# Nanobody substitutions against the trigger factor FKBP-type domain

The target was the FKBP-type PPIase domain of trigger factor from Methylobacterium radiotolerans.

Target sequence: GDRVTIDFVGRIDGEEFQGGKGEGIDLELGSGSFIPGFEDQLVGAKVGDKRLVKVTFPESYGAEHLAGKDAEFDVTVTKIQAAGEA

Starting nanobody, numbered sequentially along the chain: QVQLVESGGGLVQAGGSLRLSCAASGRTIRDFDIGWYRQAPGKQRELVAAIDRGGRTGYGDFVKGRFTISRGNAKNTVYLQMNSLSVEDTAVYYCAASEIYLGNEGQFLESLMKYWGQGTQVTVSS

A model of the two together, with the target as the first chain:
Amino acid sequence: GDRVTIDFVGRIDGEEFQGGKGEGIDLELGSGSFIPGFEDQLVGAKVGDKRLVKVTFPESYGAEHLAGKDAEFDVTVTKIQAAGEA
Amino acid sequence: QVQLVESGGGLVQAGGSLRLSCAASGRTIRDFDIGWYRQAPGKQRELVAAIDRGGRTGYGDFVKGRFTISRGNAKNTVYLQMNSLSVEDTAVYYCAASEIYLGNEGQFLESLMKYWGQGTQVTVSS
């Protein structure tokens, strides 16, 4: 899949949480490296797109205070490298 | 802001052991996933071992049970015990930390590592 670079701010029940914010994070769409459902919601994105990404942290997640919680991430796509250009 | 300082590297004979330490300051290591990465001349940096905030660990395939990562909460330090070393383990070893909660379970993504130590050289002689 395409590689994207994103900025994001995550919230649970409307509140930002520690570790839920990042800038300049590289992601290969379809890699399975991020929380389930996160990558799928960025398919088809273009540079400058803003997406509200909704995910649930797995129940077995290593951060117990996040495990099983629904989170919303405000994501900004800052760069795209199309698949096959590598 | 967290600062990471590696120690424990050096010259060791093949078959020998070393224990690397990653001492953190500024913040508690409890807030971070911590990983050890290594880079040999001319090679890409690669994951050696990582431990997440919940205590789950992961290892690079080449480790084959020889290395163990652990947390020392009282010393705000993460350790890498390296046994049965071979010449192929010669590299600069880096400690890295991430506070970001976005990686899937069992994934220790280098791209999420925001804080890096300066590295410690490990040289294994035959």

All structures and binding effects were computed predictions, not measurements.

## Tyrosine 101 to tryptophan, glutamate 105 to methionine, leucine 112 to lysine

These three substitutions in the binder's CDR3 loop were predicted to impair binding severely. Tyr101 had lain against target Gln18, Gly19, Tyr61, Ala63, His65 and Leu66. Glu105 had hydrogen-bonded to target Ser60 and Tyr61, and Leu112 had covered target Ile25 and Phe34. A charged lysine may have suited that last, nonpolar patch poorly, but the design had no reliable pose and no substitution could be singled out. The starting nanobody remained the working design.

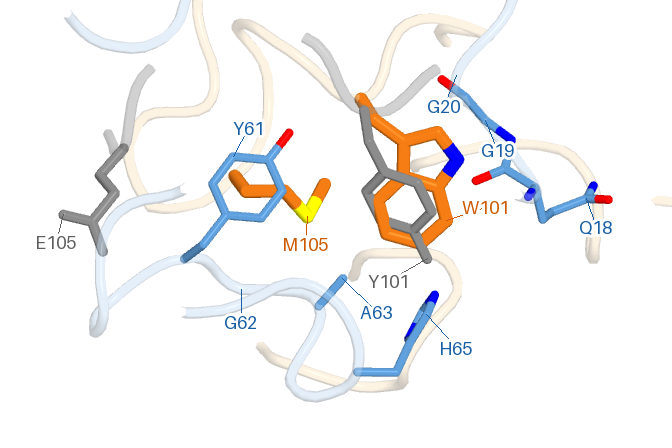
Tyrosine 101 to tryptophan and glutamate 105 to methionine near target Gln18, Tyr61 and His65, with old side chains gray, new ones orange and target residues blue. In every panel, a dashed line is a polar contact in that particular model; the text goes by what most predictions agree on, which may be fewer bonds.

## Asparagine 104 to threonine

Threonine at binder position 104 left predicted binding about the same. It preserved the asparagine's hydrogen bonds to the backbone of target Gly32 and Ser33, and exchanged packing against target Phe34 and Pro36 for further bonds to the Ser33 and Phe34 backbone. Binder Glu105 also gained a bond to the target Gly62 backbone. Gains and losses may have cancelled, and Asn104 stayed.

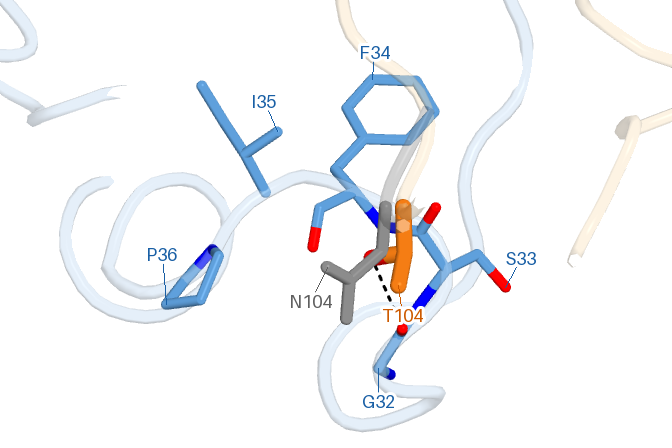
Asparagine 104 to threonine beside the target loop from Gly32 to Pro36.

## Leucine 102 to proline, glycine 103 to phenylalanine, leucine 109 to phenylalanine

By the model, this design was less likely to bind, and it was dropped. Binder Leu102 had nestled among target Phe8, Phe34, Ile35, Phe38 and Phe73, with a main-chain hydrogen bond to Ile35. The binder's Gly103 backbone had bonded to target Tyr61, while Leu109 had rested on target Ser33 and Phe34. Proline lacks an amide hydrogen and could have disrupted the backbone pairing, though an uncertain pose left the phenylalanines under suspicion too.

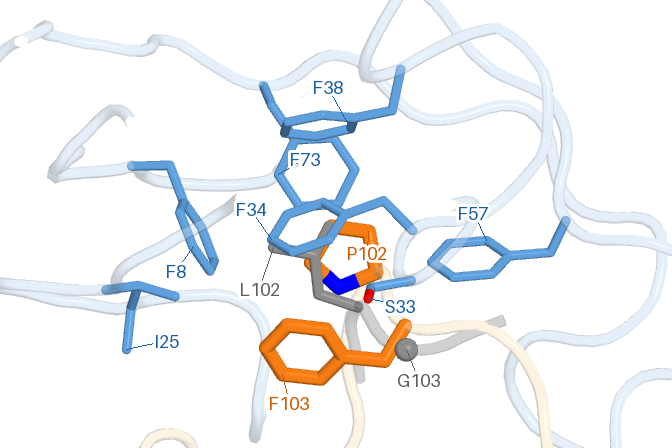
Leucine 102 to proline and glycine 103 to phenylalanine, with target Phe8, Phe34, Phe38 and Phe73.

## Glycine 103 to alanine

Alanine at binder position 103 was predicted to improve binding. The backbone hydrogen bond to target Tyr61 persisted and the alanine added no contact, so its contacts did not explain the gain. One possibility was that the methyl group restricted a flexible loop and favored its bound shape. Ala103 entered the working design.

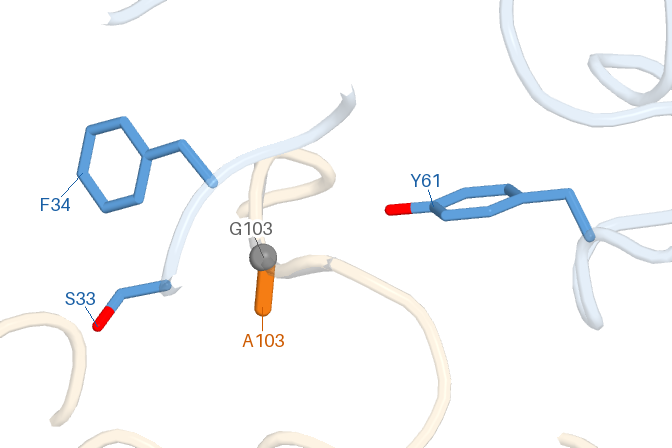
Glycine 103 to alanine near target Ser33, Phe34 and Tyr61.

## Leucine 102 to tryptophan

With tryptophan at position 102, the nanobody was far less likely to bind, by the model. Leucine had fitted the target's phenylalanine-rich pocket, whereas this design could not be placed with confidence. The large, rigid indole probably exceeded the available room despite being hydrophobic. Leu102 was retained.

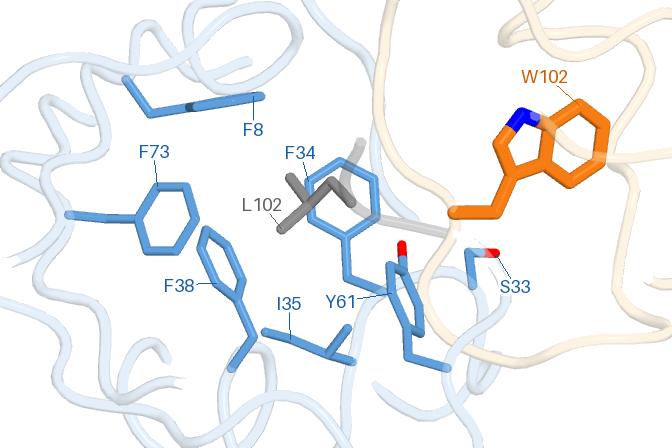
Leucine 102 to tryptophan among target Phe8, Phe34, Ile35, Phe38 and Phe73.

## Isoleucine 100 to leucine

Replacing binder Ile100 with its isomer was predicted to impair binding. Leucine still touched target Phe8 and also reached target Ile25, but packing was lost between binder Leu102 and target Ile35, and between binder Ser111 and target Asp26. Moving the side-chain branch may have nudged the rest of the loop out of position, and isoleucine stayed.

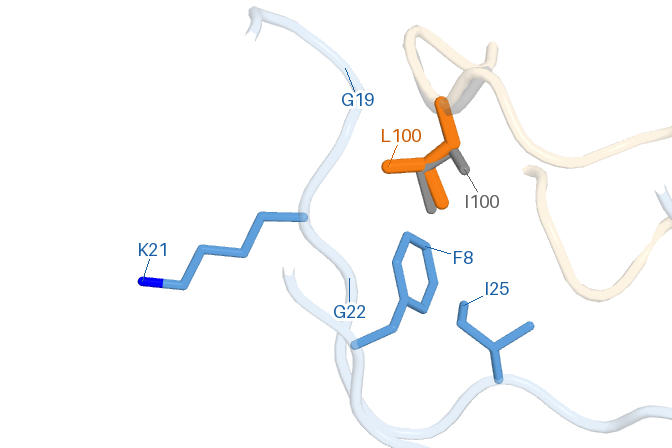
Isoleucine 100 to leucine beside target Phe8 and Ile25.

## Tyrosine 101 to isoleucine

Isoleucine at binder position 101 made binding less likely, according to the model. It held the main-chain bond to target Gly19, still met target Tyr61 and Leu66, and picked up Phe57, but lost Gln18, Ala63 and His65. The branched side chain seemed a poorer match for this surface than the flat ring. The working design kept tyrosine.

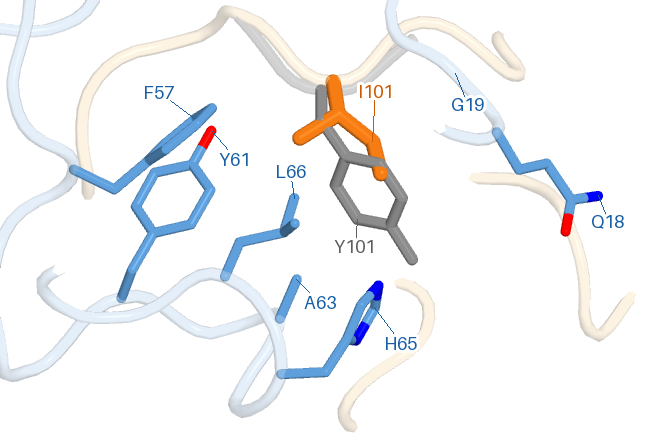
Tyrosine 101 to isoleucine with target Gly19, Phe57, Tyr61, Ala63 and Leu66.

## Tyrosine 101 to histidine

Histidine at the same position was predicted to impair binding greatly and was not adopted. It retained the backbone bond to target Gly19, but its packing was confined to target Gly19, Phe57 and Leu66. Unlike isoleucine, it also lost target Tyr61. Partly burying a polar ring for so little contact may have been costly.

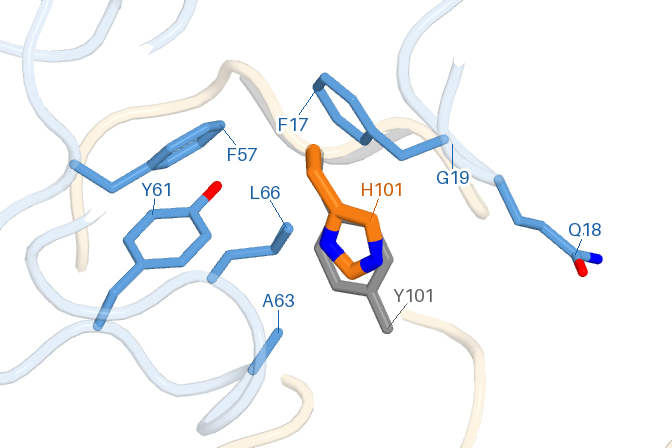
Tyrosine 101 to histidine near target Gly19, Phe57, Tyr61 and Leu66.

## Isoleucine 100 to glycine

By the model, the design with glycine at position 100 was much less likely to bind. The substitution removed the side chain that had leaned on target Phe8, and no dependable bound arrangement emerged. Lost hydrophobic contact and a looser backbone were both plausible causes. Ile100 remained.

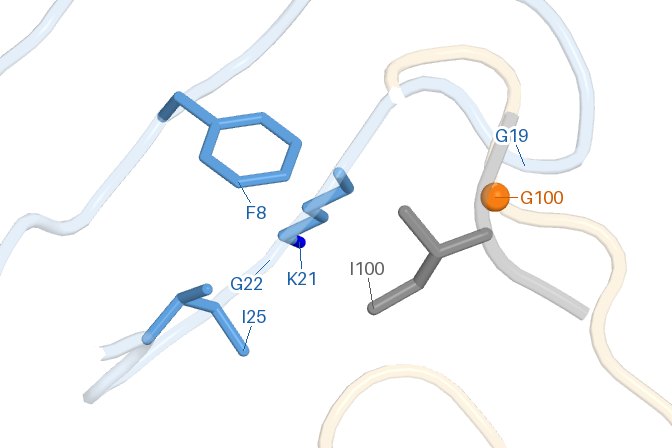
Isoleucine 100 to glycine opposite target Phe8, Gly22 and Ile25.

## Asparagine 104 to methionine

Methionine at binder position 104 was predicted neither to improve nor to impair binding appreciably. It gave up the hydrogen bond to target Gly32, kept the main-chain bond to target Ser33, and spread across the target from Ser33 to Pro36 and onto Pro58. Broader packing apparently compensated for the lost polar contact. The working design was unchanged.

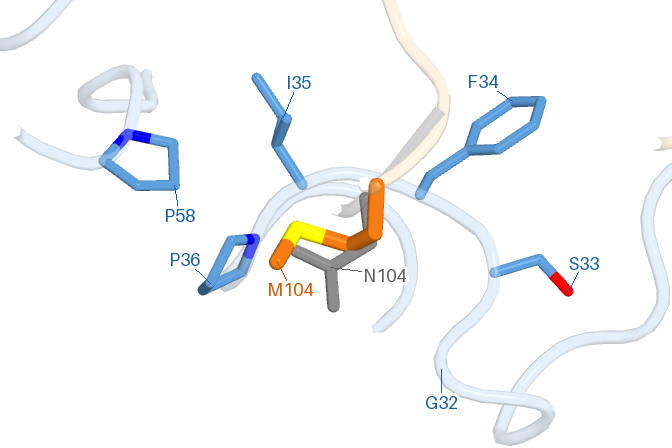
Asparagine 104 to methionine alongside target Gly32 to Pro36 and Pro58.

## Tyrosine 101 to aspartate

A large impairment of binding was predicted for aspartate at binder position 101. No trustworthy pose was available to compare with tyrosine's broad contacts. A carboxylate is costly to strip of water, which may have made it a poor neighbor for target Tyr61, Ala63 and Leu66. The substitution was discarded.

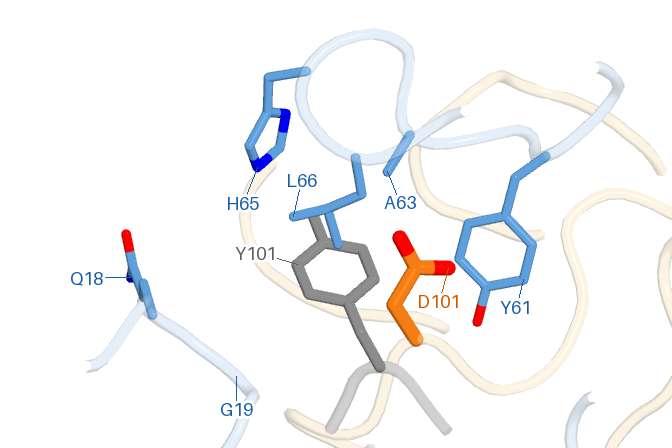
Tyrosine 101 to aspartate, overlaid on the earlier design's pose, with target Tyr61, Ala63, His65 and Leu66.

## Tyrosine 101 to serine, asparagine 104 to glutamine, leucine 109 to methionine

This combination was about as likely to bind as the working design, by the model, and was not carried forward. Binder Ser101 touched only target Gly19, keeping the backbone bond. Gln104 preserved the bonds to target Gly32 and Ser33 while its packing moved to Pro36, and Met109 covered target Ser33 and Phe34 as leucine had. The contacts did not explain why losing the ring cost so little. The other substitutions may have compensated, or a small neutral residue may have been easier to accommodate than an ill-fitting or charged one.

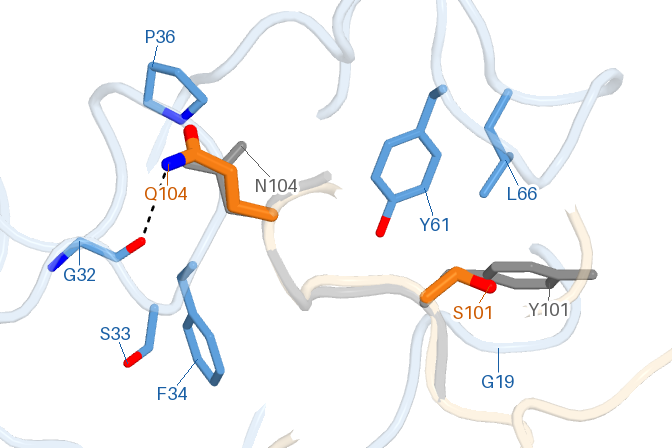
Tyrosine 101 to serine and asparagine 104 to glutamine, with target Gly19, Gly32, Ser33 and Pro36.

## Isoleucine 100 to asparagine

Asparagine at binder position 100 was predicted to impair binding sharply, and the design's placement was uncertain. Although similar in size to isoleucine, it offered target Phe8 a polar amide in place of hydrocarbon. Together with the glycine and leucine results, this suggested that both hydrophobicity and shape mattered here. Isoleucine was again kept.

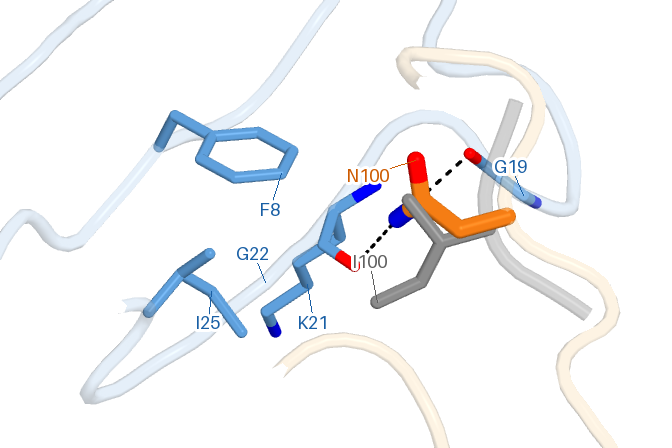
Isoleucine 100 to asparagine near target Phe8, Lys21 and Ile25.

## Leucine 102 to tyrosine, glutamate 105 to phenylalanine, glutamine 107 to histidine

Together, these substitutions made the nanobody far less likely to bind, by the model, and none was kept. In the working design, Leu102 occupied the hydrophobic pocket, Glu105 lay against target Ser60 and Tyr61, and Gln107 met target Ser33. The new design yielded no convincing pose. Crowding by Tyr102 would have matched the tryptophan result there, but its effect was not isolated.

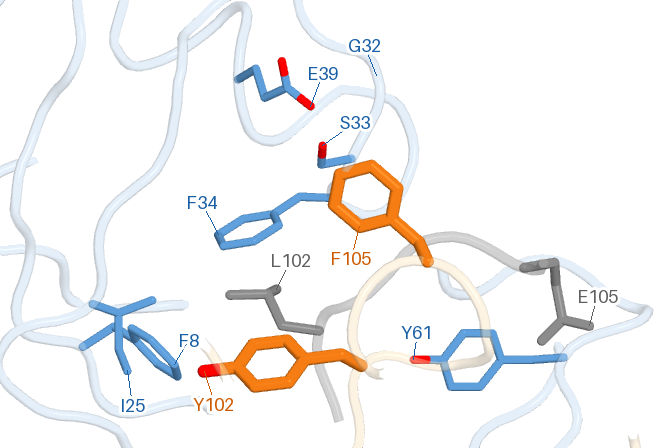
Leucine 102 to tyrosine and glutamate 105 to phenylalanine, overlaid on the earlier design's pose, with target Phe8, Phe34 and Tyr61.

## Glutamate 99 to arginine

Reversing the charge at binder position 99 was predicted to impair binding strongly. Glu99 had only grazed target Gln18 and Gly19, and the arginine design could not be reliably positioned, so the contacts left the size of the loss unexplained. Charge or bulk may have disturbed the loop or its approach to the target. Glu99 stayed.

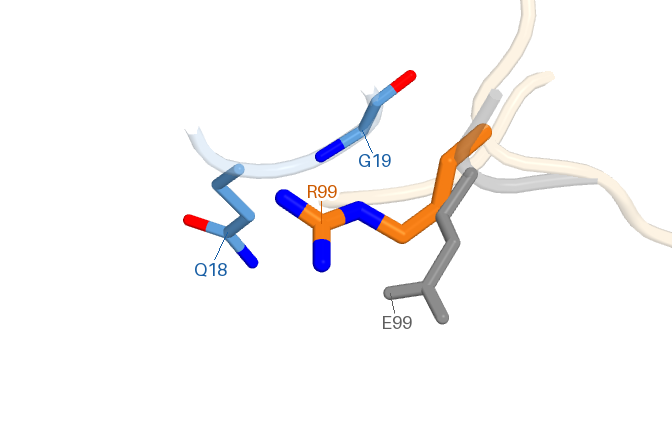
Glutamate 99 to arginine, overlaid on the earlier design's pose, beside target Gln18 and Gly19.

## Isoleucine 100 to serine, asparagine 104 to leucine, glutamate 105 to isoleucine

The model found this design much less likely to bind, and it was set aside. The replaced binder residues had contacted target Phe8, the Gly32 to Ile35 stretch, and Ser60 and Tyr61, respectively; where their replacements sat was unclear. A small polar residue at position 100 was a plausible cause given the earlier losses there, although the other substitutions could have contributed.

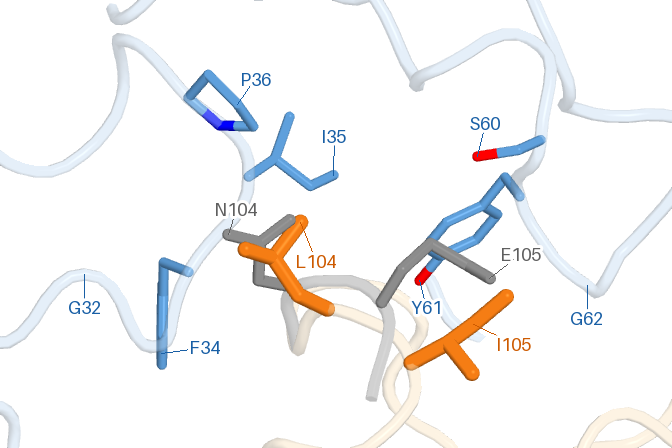
Asparagine 104 to leucine and glutamate 105 to isoleucine near target Gly32, Phe34, Ser60 and Tyr61.

## Arginine 27 to glutamine, tyrosine 101 to tryptophan, glutamate 105 to histidine

This set was predicted to improve binding, and all three substitutions joined the working design. Binder Trp101 kept the backbone bond to target Gly19 and the packing with target Tyr61, Ala63 and Leu66, gaining Gly62 while losing Gln18 and His65. His105 only brushed target Ser60 and Tyr61. In CDR1, Gln27 made no lasting contact where arginine had skimmed target Gln18.

The broad indole may have suited this surface, but the gain belonged to the combination. It also suggested that tryptophan alone had not caused the loss in the first design.

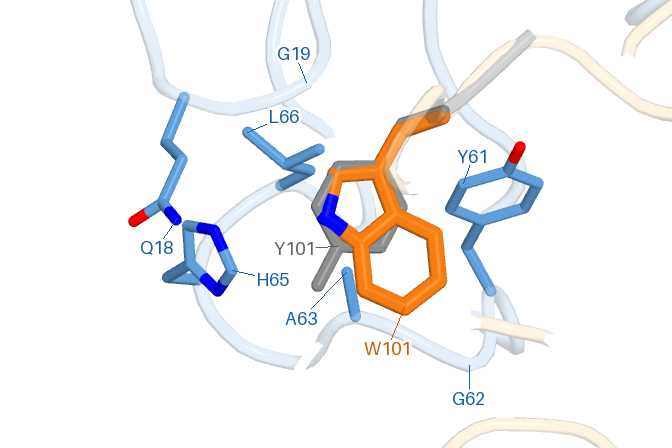
Tyrosine 101 to tryptophan with target Gly19, Tyr61, Gly62, Ala63 and Leu66.

## Lysine 114 to glutamine

With glutamine at position 114, the nanobody was more likely to bind, by the model. Both residues made only glancing contact with target Lys21, but binder Glu99 now hydrogen-bonded to target Gln18. Removing a positive charge near the target lysine may have eased repulsion and let the loop settle. Gln114 was carried forward.

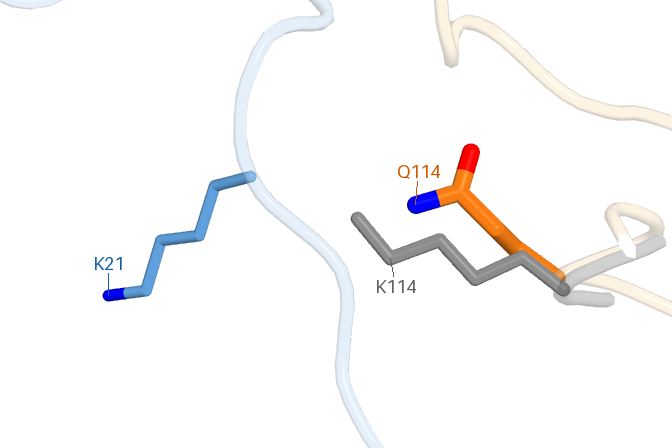
Lysine 114 to glutamine beside target Lys21.

## The resulting design and what the predictions favored

The best design combined arginine 27 to glutamine, tyrosine 101 to tryptophan, glycine 103 to alanine, glutamate 105 to histidine and lysine 114 to glutamine. By the model, it was far more likely to bind than the starting nanobody, and its interface was predicted with confidence.

Final sequence: QVQLVESGGGLVQAGGSLRLSCAASGQTIRDFDIGWYRQAPGKQRELVAAIDRGGRTGYGDFVKGRFTISRGNAKNTVYLQMNSLSVEDTAVYYCAASEIWLANHGQFLESLMQYWGQGTQVTVSS

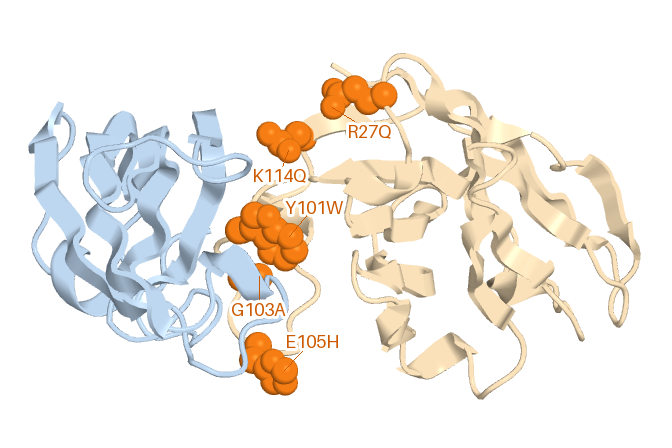
The whole final complex, with the target pale blue, the binder pale orange and side chains that differ from the start as orange spheres.

The predictions favored an interface carried by CDR3, with aliphatic side chains against the target's aromatic ones. Binder Ile100 rested on target Phe8 and Ile25, Leu102 filled the phenylalanine-rich pocket, and Leu109 and Leu112 covered target Phe34. Position 101 did best with tyrosine or tryptophan across target Tyr61, Ala63 and Leu66, although serine was tolerated in one combination. Backbone hydrogen bonds from binder residues 101 to 104 tied the loop to target Gly19, Ser33, Ile35 and Tyr61.

Around that core, the model preferred alanine to glycine at binder position 103, glutamate to arginine at 99, and neutral glutamine to lysine at 114. Position 104 accepted polar or nonpolar replacements without clear gain. The predictions argued against shrinking position 100, making it polar or even moving its branch, against bulky aromatics at 102, and against isoleucine, histidine or aspartate at 101. They also disfavored positive charge facing the target's Gln18 to Lys21 stretch, even where direct contact was slight.